The binder covers a mixed surface on its target, an EthD family reductase from Alphaproteobacteria: a helix, a strand and the loops between them, with hydrophobic side chains lying among polar and acidic ones.

Target sequence: MAVAQLLVYSNPAAGKEAEYNRWYDEQHIPDLLKIPGVVAAQRFTTDGGEWSYVTVYELDTADQAMVMEGIQSRVDTPAMVMSDAIDLETVKMVFCAAASPRQSR

The starting binder has 74 residues in two helices: QKKKKKKKKRKFLFLFVIRIHYMASQIEELMRKIKKASEGGDPEEEAKLQKKLKKMIKEFIKLKKAFKKALKKQ

In silico complex, binder last:
Amino acid sequence: MAVAQLLVYSNPAAGKEAEYNRWYDEQHIPDLLKIPGVVAAQRFTTDGGEWSYVTVYELDTADQAMVMEGIQSRVDTPAMVMSDAIDLETVKMVFCAAASPRQSR
Amino acid sequence: QKKKKKKKKRKFLFLFVIRIHYMASQIEELMRKIKKASEGGDPEEEAKLQKKLKKMIKEFIKLKKAFKKALKKQ
Repeated sequence: MAVAQLLVYSNPAAGKEAEYNRWYDEQHIPDLLKIPGVVAAQRFTTDGGEWSYVTVYELDTADQAMVMEGIQSRVDTPAMVMSDAIDLETVKMVFCAAASPRQSR
Repeated sequence: QKKKKKKKKRKFLFLFVIRIHYMASQIEELMRKIKKASEGGDPEEEAKLQKKLKKMIKEFIKLKKAFKKALKKQ
């Protein structure tokens, strides 16, 4: 049951979109799913603007500090292999806490 | 040697990105606490939190400038 989300907006580095998508799908998301608190992930394309992609990570904790520490301790190590195919300059991370009960049909 | 230096430089930049976004979130949380203290009529608490906010914003601006500088060098 997700109580929060982490949204990561990003772009491929110029000319590296295929490499970026392959790395994201095959390496990055699996690494993120091993972090305590991260329970699901899905990538989306956007309709344009500043970012071509957004990843939604579902979290089973609202403890942002715990999740961010998990990322920080792993980034660019064997536990979370990073790539030059992602454009660091435009990365945006947004932590979202539930504002309302889940509504569904 | 070149791969080790490039990878260490990349890790440093990723850590910068994480710190920037975490600090932005802490500033948002602090602003919500200030609003709550103001609405609750607690001027001593509000003043204390405002002082903390000013310090945190100053540090955040320094951090963003350092990141942009690191991107140009790297």

Every structure and outcome here is computed, and none is measured in an assay. Mutations are always in the binder; residues written like Asp76 are the target's unless marked otherwise.

Trial 1 changes leucine 13 to asparagine, isoleucine 18 to alanine and histidine 21 to asparagine. On the first helix, the leucine touches Leu88, the isoleucine meets Ile71, Gln72 and Val75, and the histidine lies against Lys92 and hydrogen-bonds to Met93's backbone. Is this a better binder than the starting design?

Prediction: No, a far poorer one, with no reliable placement on the target. Lost hydrophobic contact is a plausible cause, though no single mutation can be blamed.

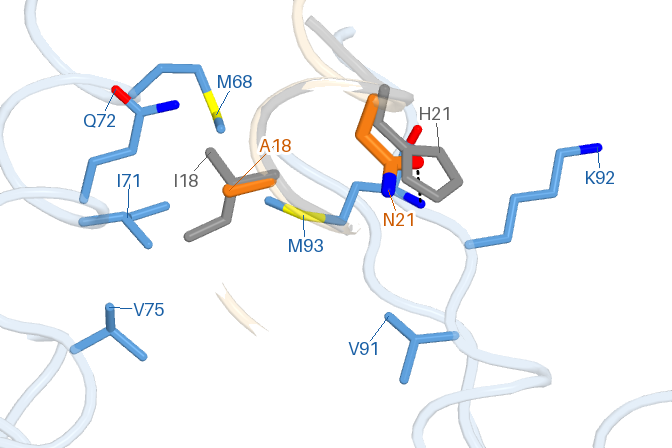
Histidine 21 to asparagine and isoleucine 18 to alanine near Ile71, Val75 and Met93, with old side chains gray, new ones orange and target residues blue. Dashes in these pictures mark polar contacts in a single prediction; a bond that most other predictions lack is treated as absent in the text.

Trial 2 changes lysine 11 to isoleucine. The lysine rests against Asp76, with a backbone hydrogen bond. Does recognition improve?

Prediction: No, it worsens, and the binder's position becomes uncertain. A branched hydrocarbon probably suits this acidic loop less than a flexible, positive side chain.

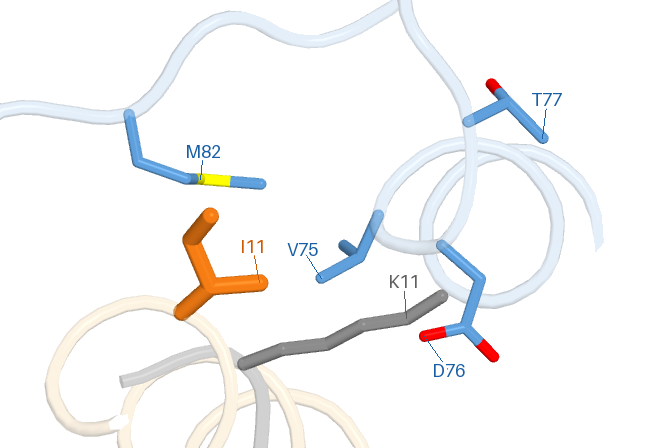
Lysine 11 to isoleucine, with Val75, Asp76 and Thr77.

Trial 3 changes lysine 11 to arginine, isoleucine 18 to leucine and histidine 21 to glutamate, at the positions facing Asp76, the target helix and the strand, respectively. Does this variant bind less well?

Prediction: No, it binds better and becomes the current lead. Arginine adds a hydrogen bond to Val75's backbone, leucine extends to Met68 and Met93, and glutamate keeps the histidine's contacts. Longer reach may help, but the credit belongs to the set.

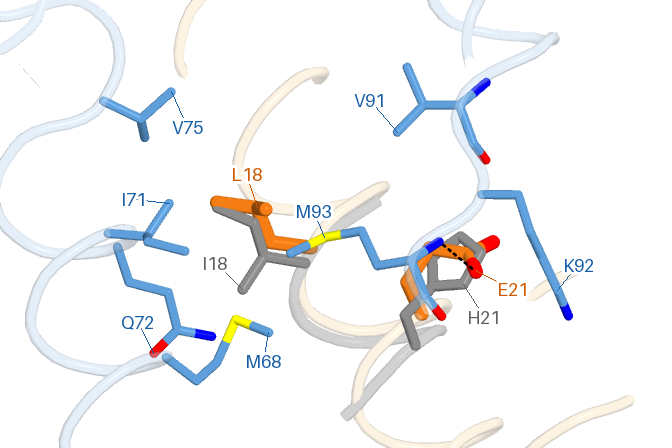
Isoleucine 18 to leucine and histidine 21 to glutamate, with Met68, Ile71, Lys92 and Met93.

Trial 4 changes leucine 71 to methionine on the second helix, where the leucine leans against Glu89. Does binding match, exceed or fall short of the current lead's?

Prediction: It matches, and the lead stands. Methionine keeps the contact, apparently serving as an equivalent hydrophobic side chain.

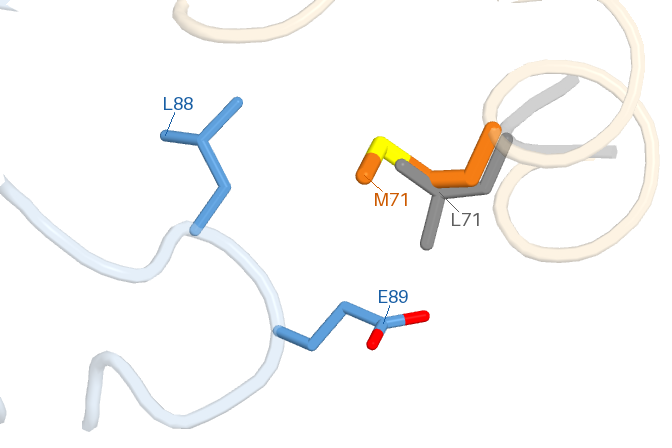
Leucine 71 to methionine, with Leu88 and Glu89.

Trial 5 changes that same neighbour of Glu89, leucine 71, to glutamine. Does the variant bind more tightly?

Prediction: No, binding is weaker. Glutamine keeps the contact and adds a hydrogen bond to Glu89, while binder Arg11 gains Thr77, so the contacts do not explain the decline.

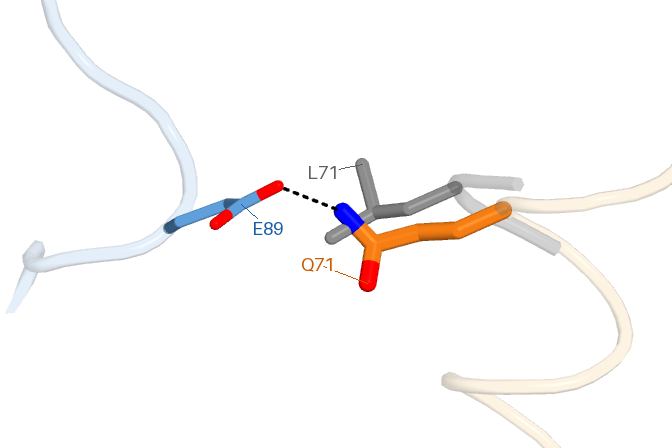
Leucine 71 to glutamine, with Glu89.

Trial 6 changes tyrosine 22 to valine. The ring covers Gln64, Ala65 and Met68 on the target helix. Does the binder do better?

Prediction: No, worse. Valine reaches only Met68, which suggests that this patch needs a larger side chain.

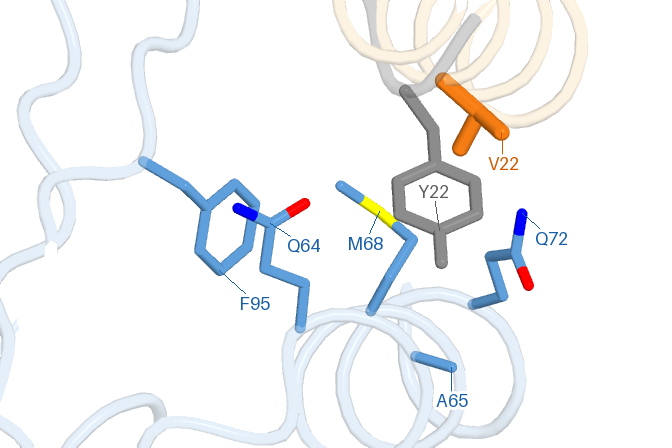
Tyrosine 22 to valine, with Gln64, Ala65 and Met68.

Trial 7 changes lysine 6 to leucine. In the current lead, this lysine only grazes Asp84. Is the result a better binder?

Prediction: No, they are on par, so the lysine stays. Leucine finds no lasting partner, and binder Arg11 picks up Thr77. This peripheral charge seems to matter little.

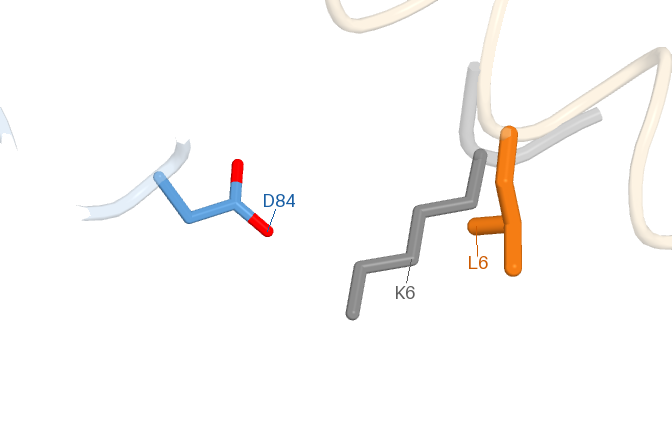
Lysine 6 to leucine, with Asp84.

Trial 8 changes phenylalanine 14 to tryptophan. The phenylalanine sits among Val75, Asp76, Met82, Ile86 and Leu88. Does recognition improve?

Prediction: Yes, and this becomes the current lead. Tryptophan gives up Asp76 for Val91 and keeps the other neighbours, probably filling this hydrophobic patch more completely. Nearby, binder Arg10 gains a hydrogen bond to Met82's backbone, and binder Arg11 touches Thr77.

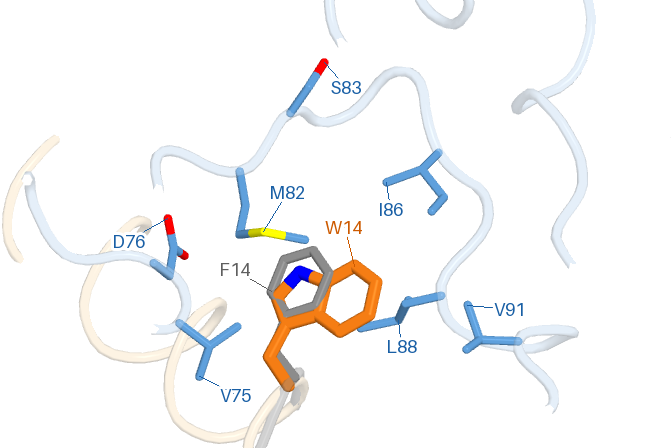
Phenylalanine 14 to tryptophan, with Val75, Met82, Ile86, Leu88 and Val91.

Trial 9 changes arginine 11 to aspartate. The arginine hydrogen-bonds to the backbone of Gln72 and Val75 and lies along Asp76 and Thr77. Does the variant bind less well?

Prediction: Yes, far less well. Aspartate touches Val75 and Asp76 but loses the hydrogen bonds. Binder Arg10 shifts toward Ser83 and Asp84, losing its Asp76 salt bridge and Met82 bond, and binder Trp14 leaves Val75. Repulsion from Asp76 likely unsettles the whole neighbourhood.

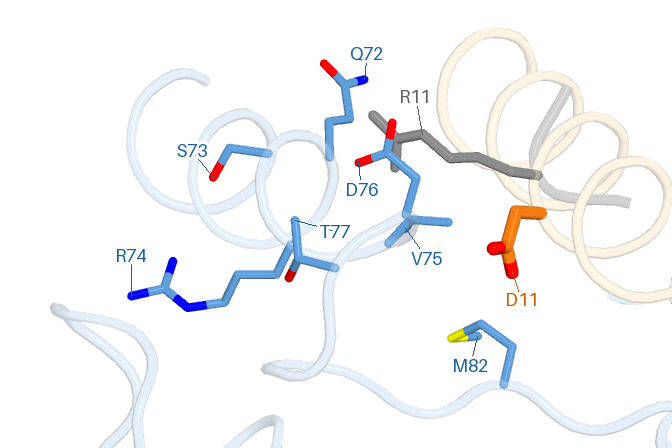
Arginine 11 to aspartate, with Gln72, Val75, Asp76 and Thr77.

Trial 10 changes leucine 18 to isoleucine, glutamate 21 to asparagine and leucine 71 to lysine. Leucine 18 spans the target helix and Met93, the glutamate pairs with Lys92 and Met93's backbone, and leucine 71 touches Glu89. Is binding retained, exceeded or reduced?

Prediction: It is retained, and the lead is unchanged. Isoleucine loses Met93, asparagine trades the Lys92 salt bridge for a hydrogen bond to Val91's backbone, and lysine forms a salt bridge with Glu89. Gains and losses may cancel.

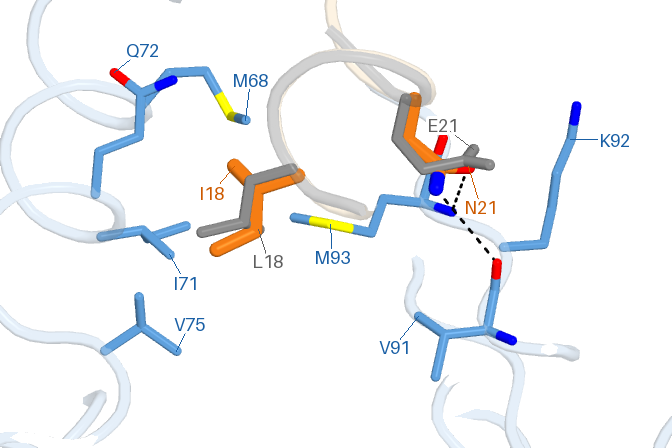
Leucine 18 to isoleucine and glutamate 21 to asparagine, with Met68, Val91, Lys92 and Met93.

Trial 11 changes glutamate 29 to leucine, where the first helix just brushes Gln64. Is binding tighter?

Prediction: No, it is essentially unchanged, and the glutamate stays. Leucine is just as marginal a contact, and a new hydrogen bond from binder Gln26 to Gln64 brings no evident benefit.

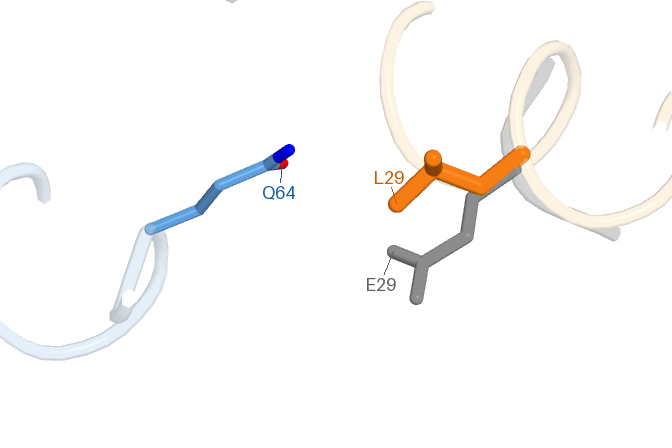
Glutamate 29 to leucine, with Gln64.

Trial 12 changes arginine 11 to lysine, serine 38 to lysine and proline 43 to lysine. The arginine engages Gln72 and the Asp76 loop; the other two have no regular target partner. Does the binder do better?

Prediction: No, about the same, so the lead holds. Lysines 38 and 43 remain unengaged. Lysine 11 keeps only the Asp76 interactions, suggesting that positive charge matters more than arginine's extra bonds.

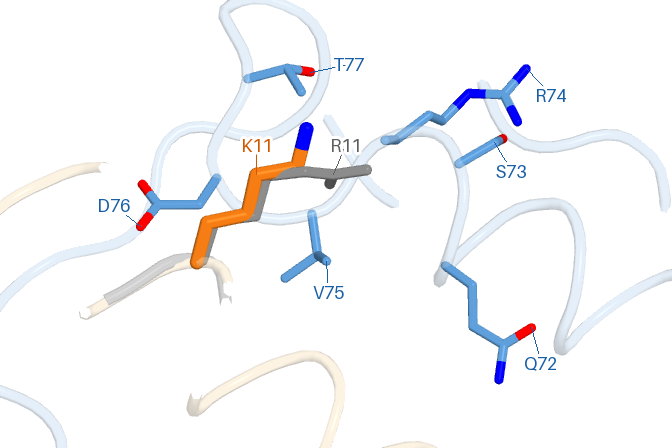
Arginine 11 to lysine, with Gln72, Val75 and Asp76.

Trial 13 changes leucine 15 to glutamine, glutamate 29 to leucine and leucine 71 to lysine. These positions cover Gln72 and Val75, skim Gln64, and meet Glu89, respectively. Is this a better binder?

Prediction: No, a poorer one. Glutamine makes a backbone hydrogen bond with Gln72 but abandons Val75, while the lysine pairs with Glu89. Binder Arg11 loses its Gln72 bond and binder Glu21 its salt bridge. The other two mutations appeared in neutral variants, so suspicion falls on position 15, without proof.

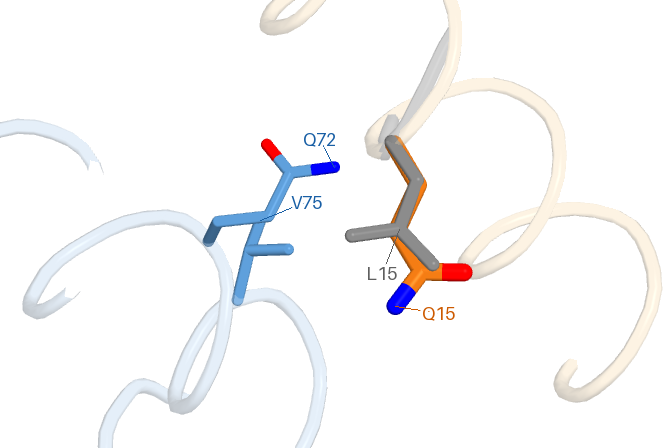
Leucine 15 to glutamine, with Gln72 and Val75.

Trial 14 changes serine 25 to asparagine. The serine hydrogen-bonds to Gln64. Does recognition improve?

Prediction: Yes, giving a new current lead. Asparagine instead bonds to the backbone of Met93 and Phe95 and rests against Phe95. Its amide can both donate and accept hydrogen bonds, which likely suits an exposed strand edge. The gain comes even though binder Glu21 loses its Lys92 salt bridge.

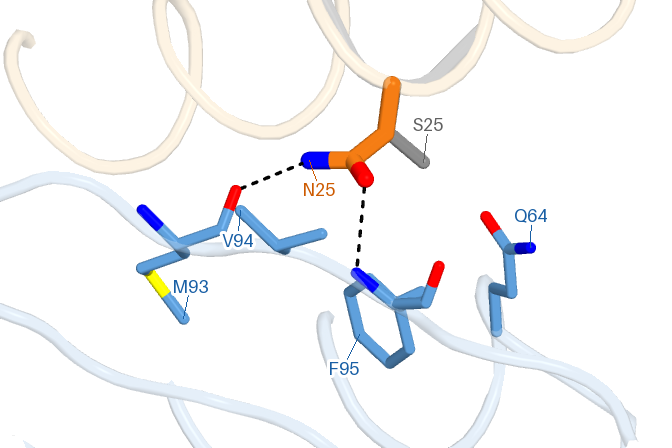
Serine 25 to asparagine, with Gln64, Met93 and Phe95.

Trial 15 changes leucine 13 to valine, tryptophan 14 to aspartate and glutamate 21 to arginine. The leucine now only skirts Leu88, the tryptophan fills the hydrophobic patch around Met82, and the glutamate meets Lys92 and Met93. Does this variant bind less well?

Prediction: Yes, far less well, with no dependable bound arrangement. Replacing a large ring with a charge among hydrophobic residues is the likeliest cause, although arginine beside Lys92 could contribute.

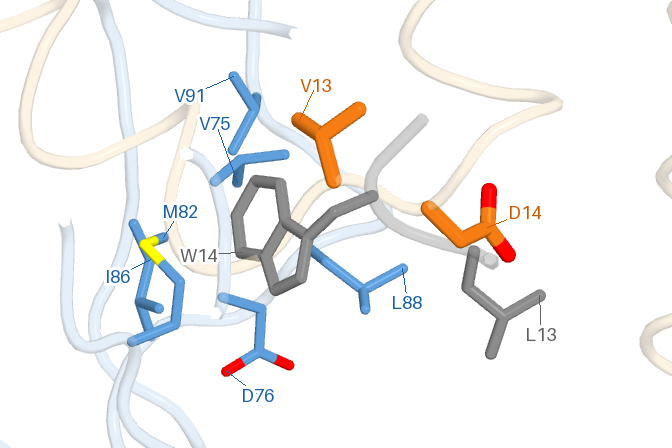
Tryptophan 14 to aspartate and leucine 13 to valine, overlaid on the earlier design's pose, with Val75, Met82, Ile86 and Leu88.

Trial 16 changes phenylalanine 67 to tyrosine on the second helix, where the ring touches Leu88. Does binding match, exceed or fall short of the current lead's?

Prediction: It matches, and phenylalanine stays. Tyrosine keeps the Leu88 contact, and its hydroxyl appears to add nothing.

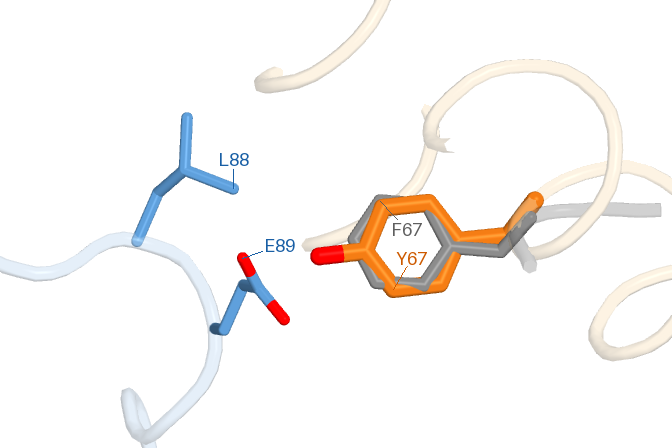
Phenylalanine 67 to tyrosine, with Leu88 and Glu89.

The best design overall comes from trial 14 and carries lysine 11 to arginine, phenylalanine 14 to tryptophan, isoleucine 18 to leucine, histidine 21 to glutamate and serine 25 to asparagine. It is predicted to bind far better than the start, with a confidently modelled interface.

Final sequence: QKKKKKKKKRRFLWLFVLRIEYMANQIEELMRKIKKASEGGDPEEEAKLQKKLKKMIKEFIKLKKAFKKALKKQ

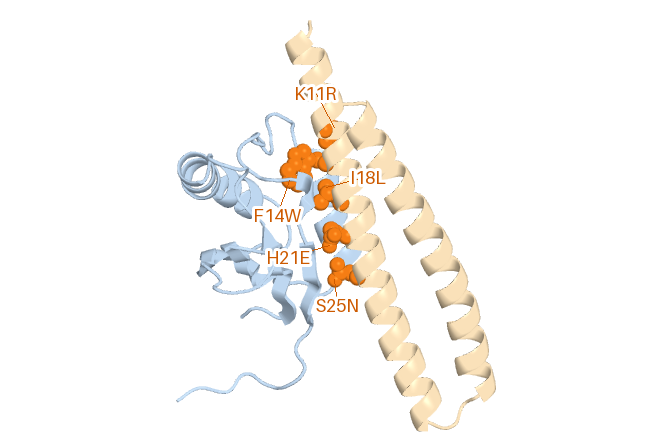
The final complex, with the target pale blue, the binder pale orange and side chains that differ from the start as orange spheres.

What, then, does this target want? The predictions favor an interface carried by the binder's first helix: tryptophan at 14 for the hydrophobic patch, a large side chain such as tyrosine at 22 and, less certainly, leucine at 15 and leucine or isoleucine at 18. Beside the acidic loop they favor arginine or lysine at 11, with binder Arg10 bridging Asp76 and Asp84. Along the strand they favor backbone hydrogen bonding, from asparagine at 25 and glutamate or asparagine at 21.

Binder positions 6, 29 and 67 tolerate the substitutions tried, and 71 accepts methionine but fares worse with glutamine. The predictions argue against an acidic or branched hydrophobic residue at 11, a small one at 22, and stripping hydrophobic bulk from the middle of the first helix.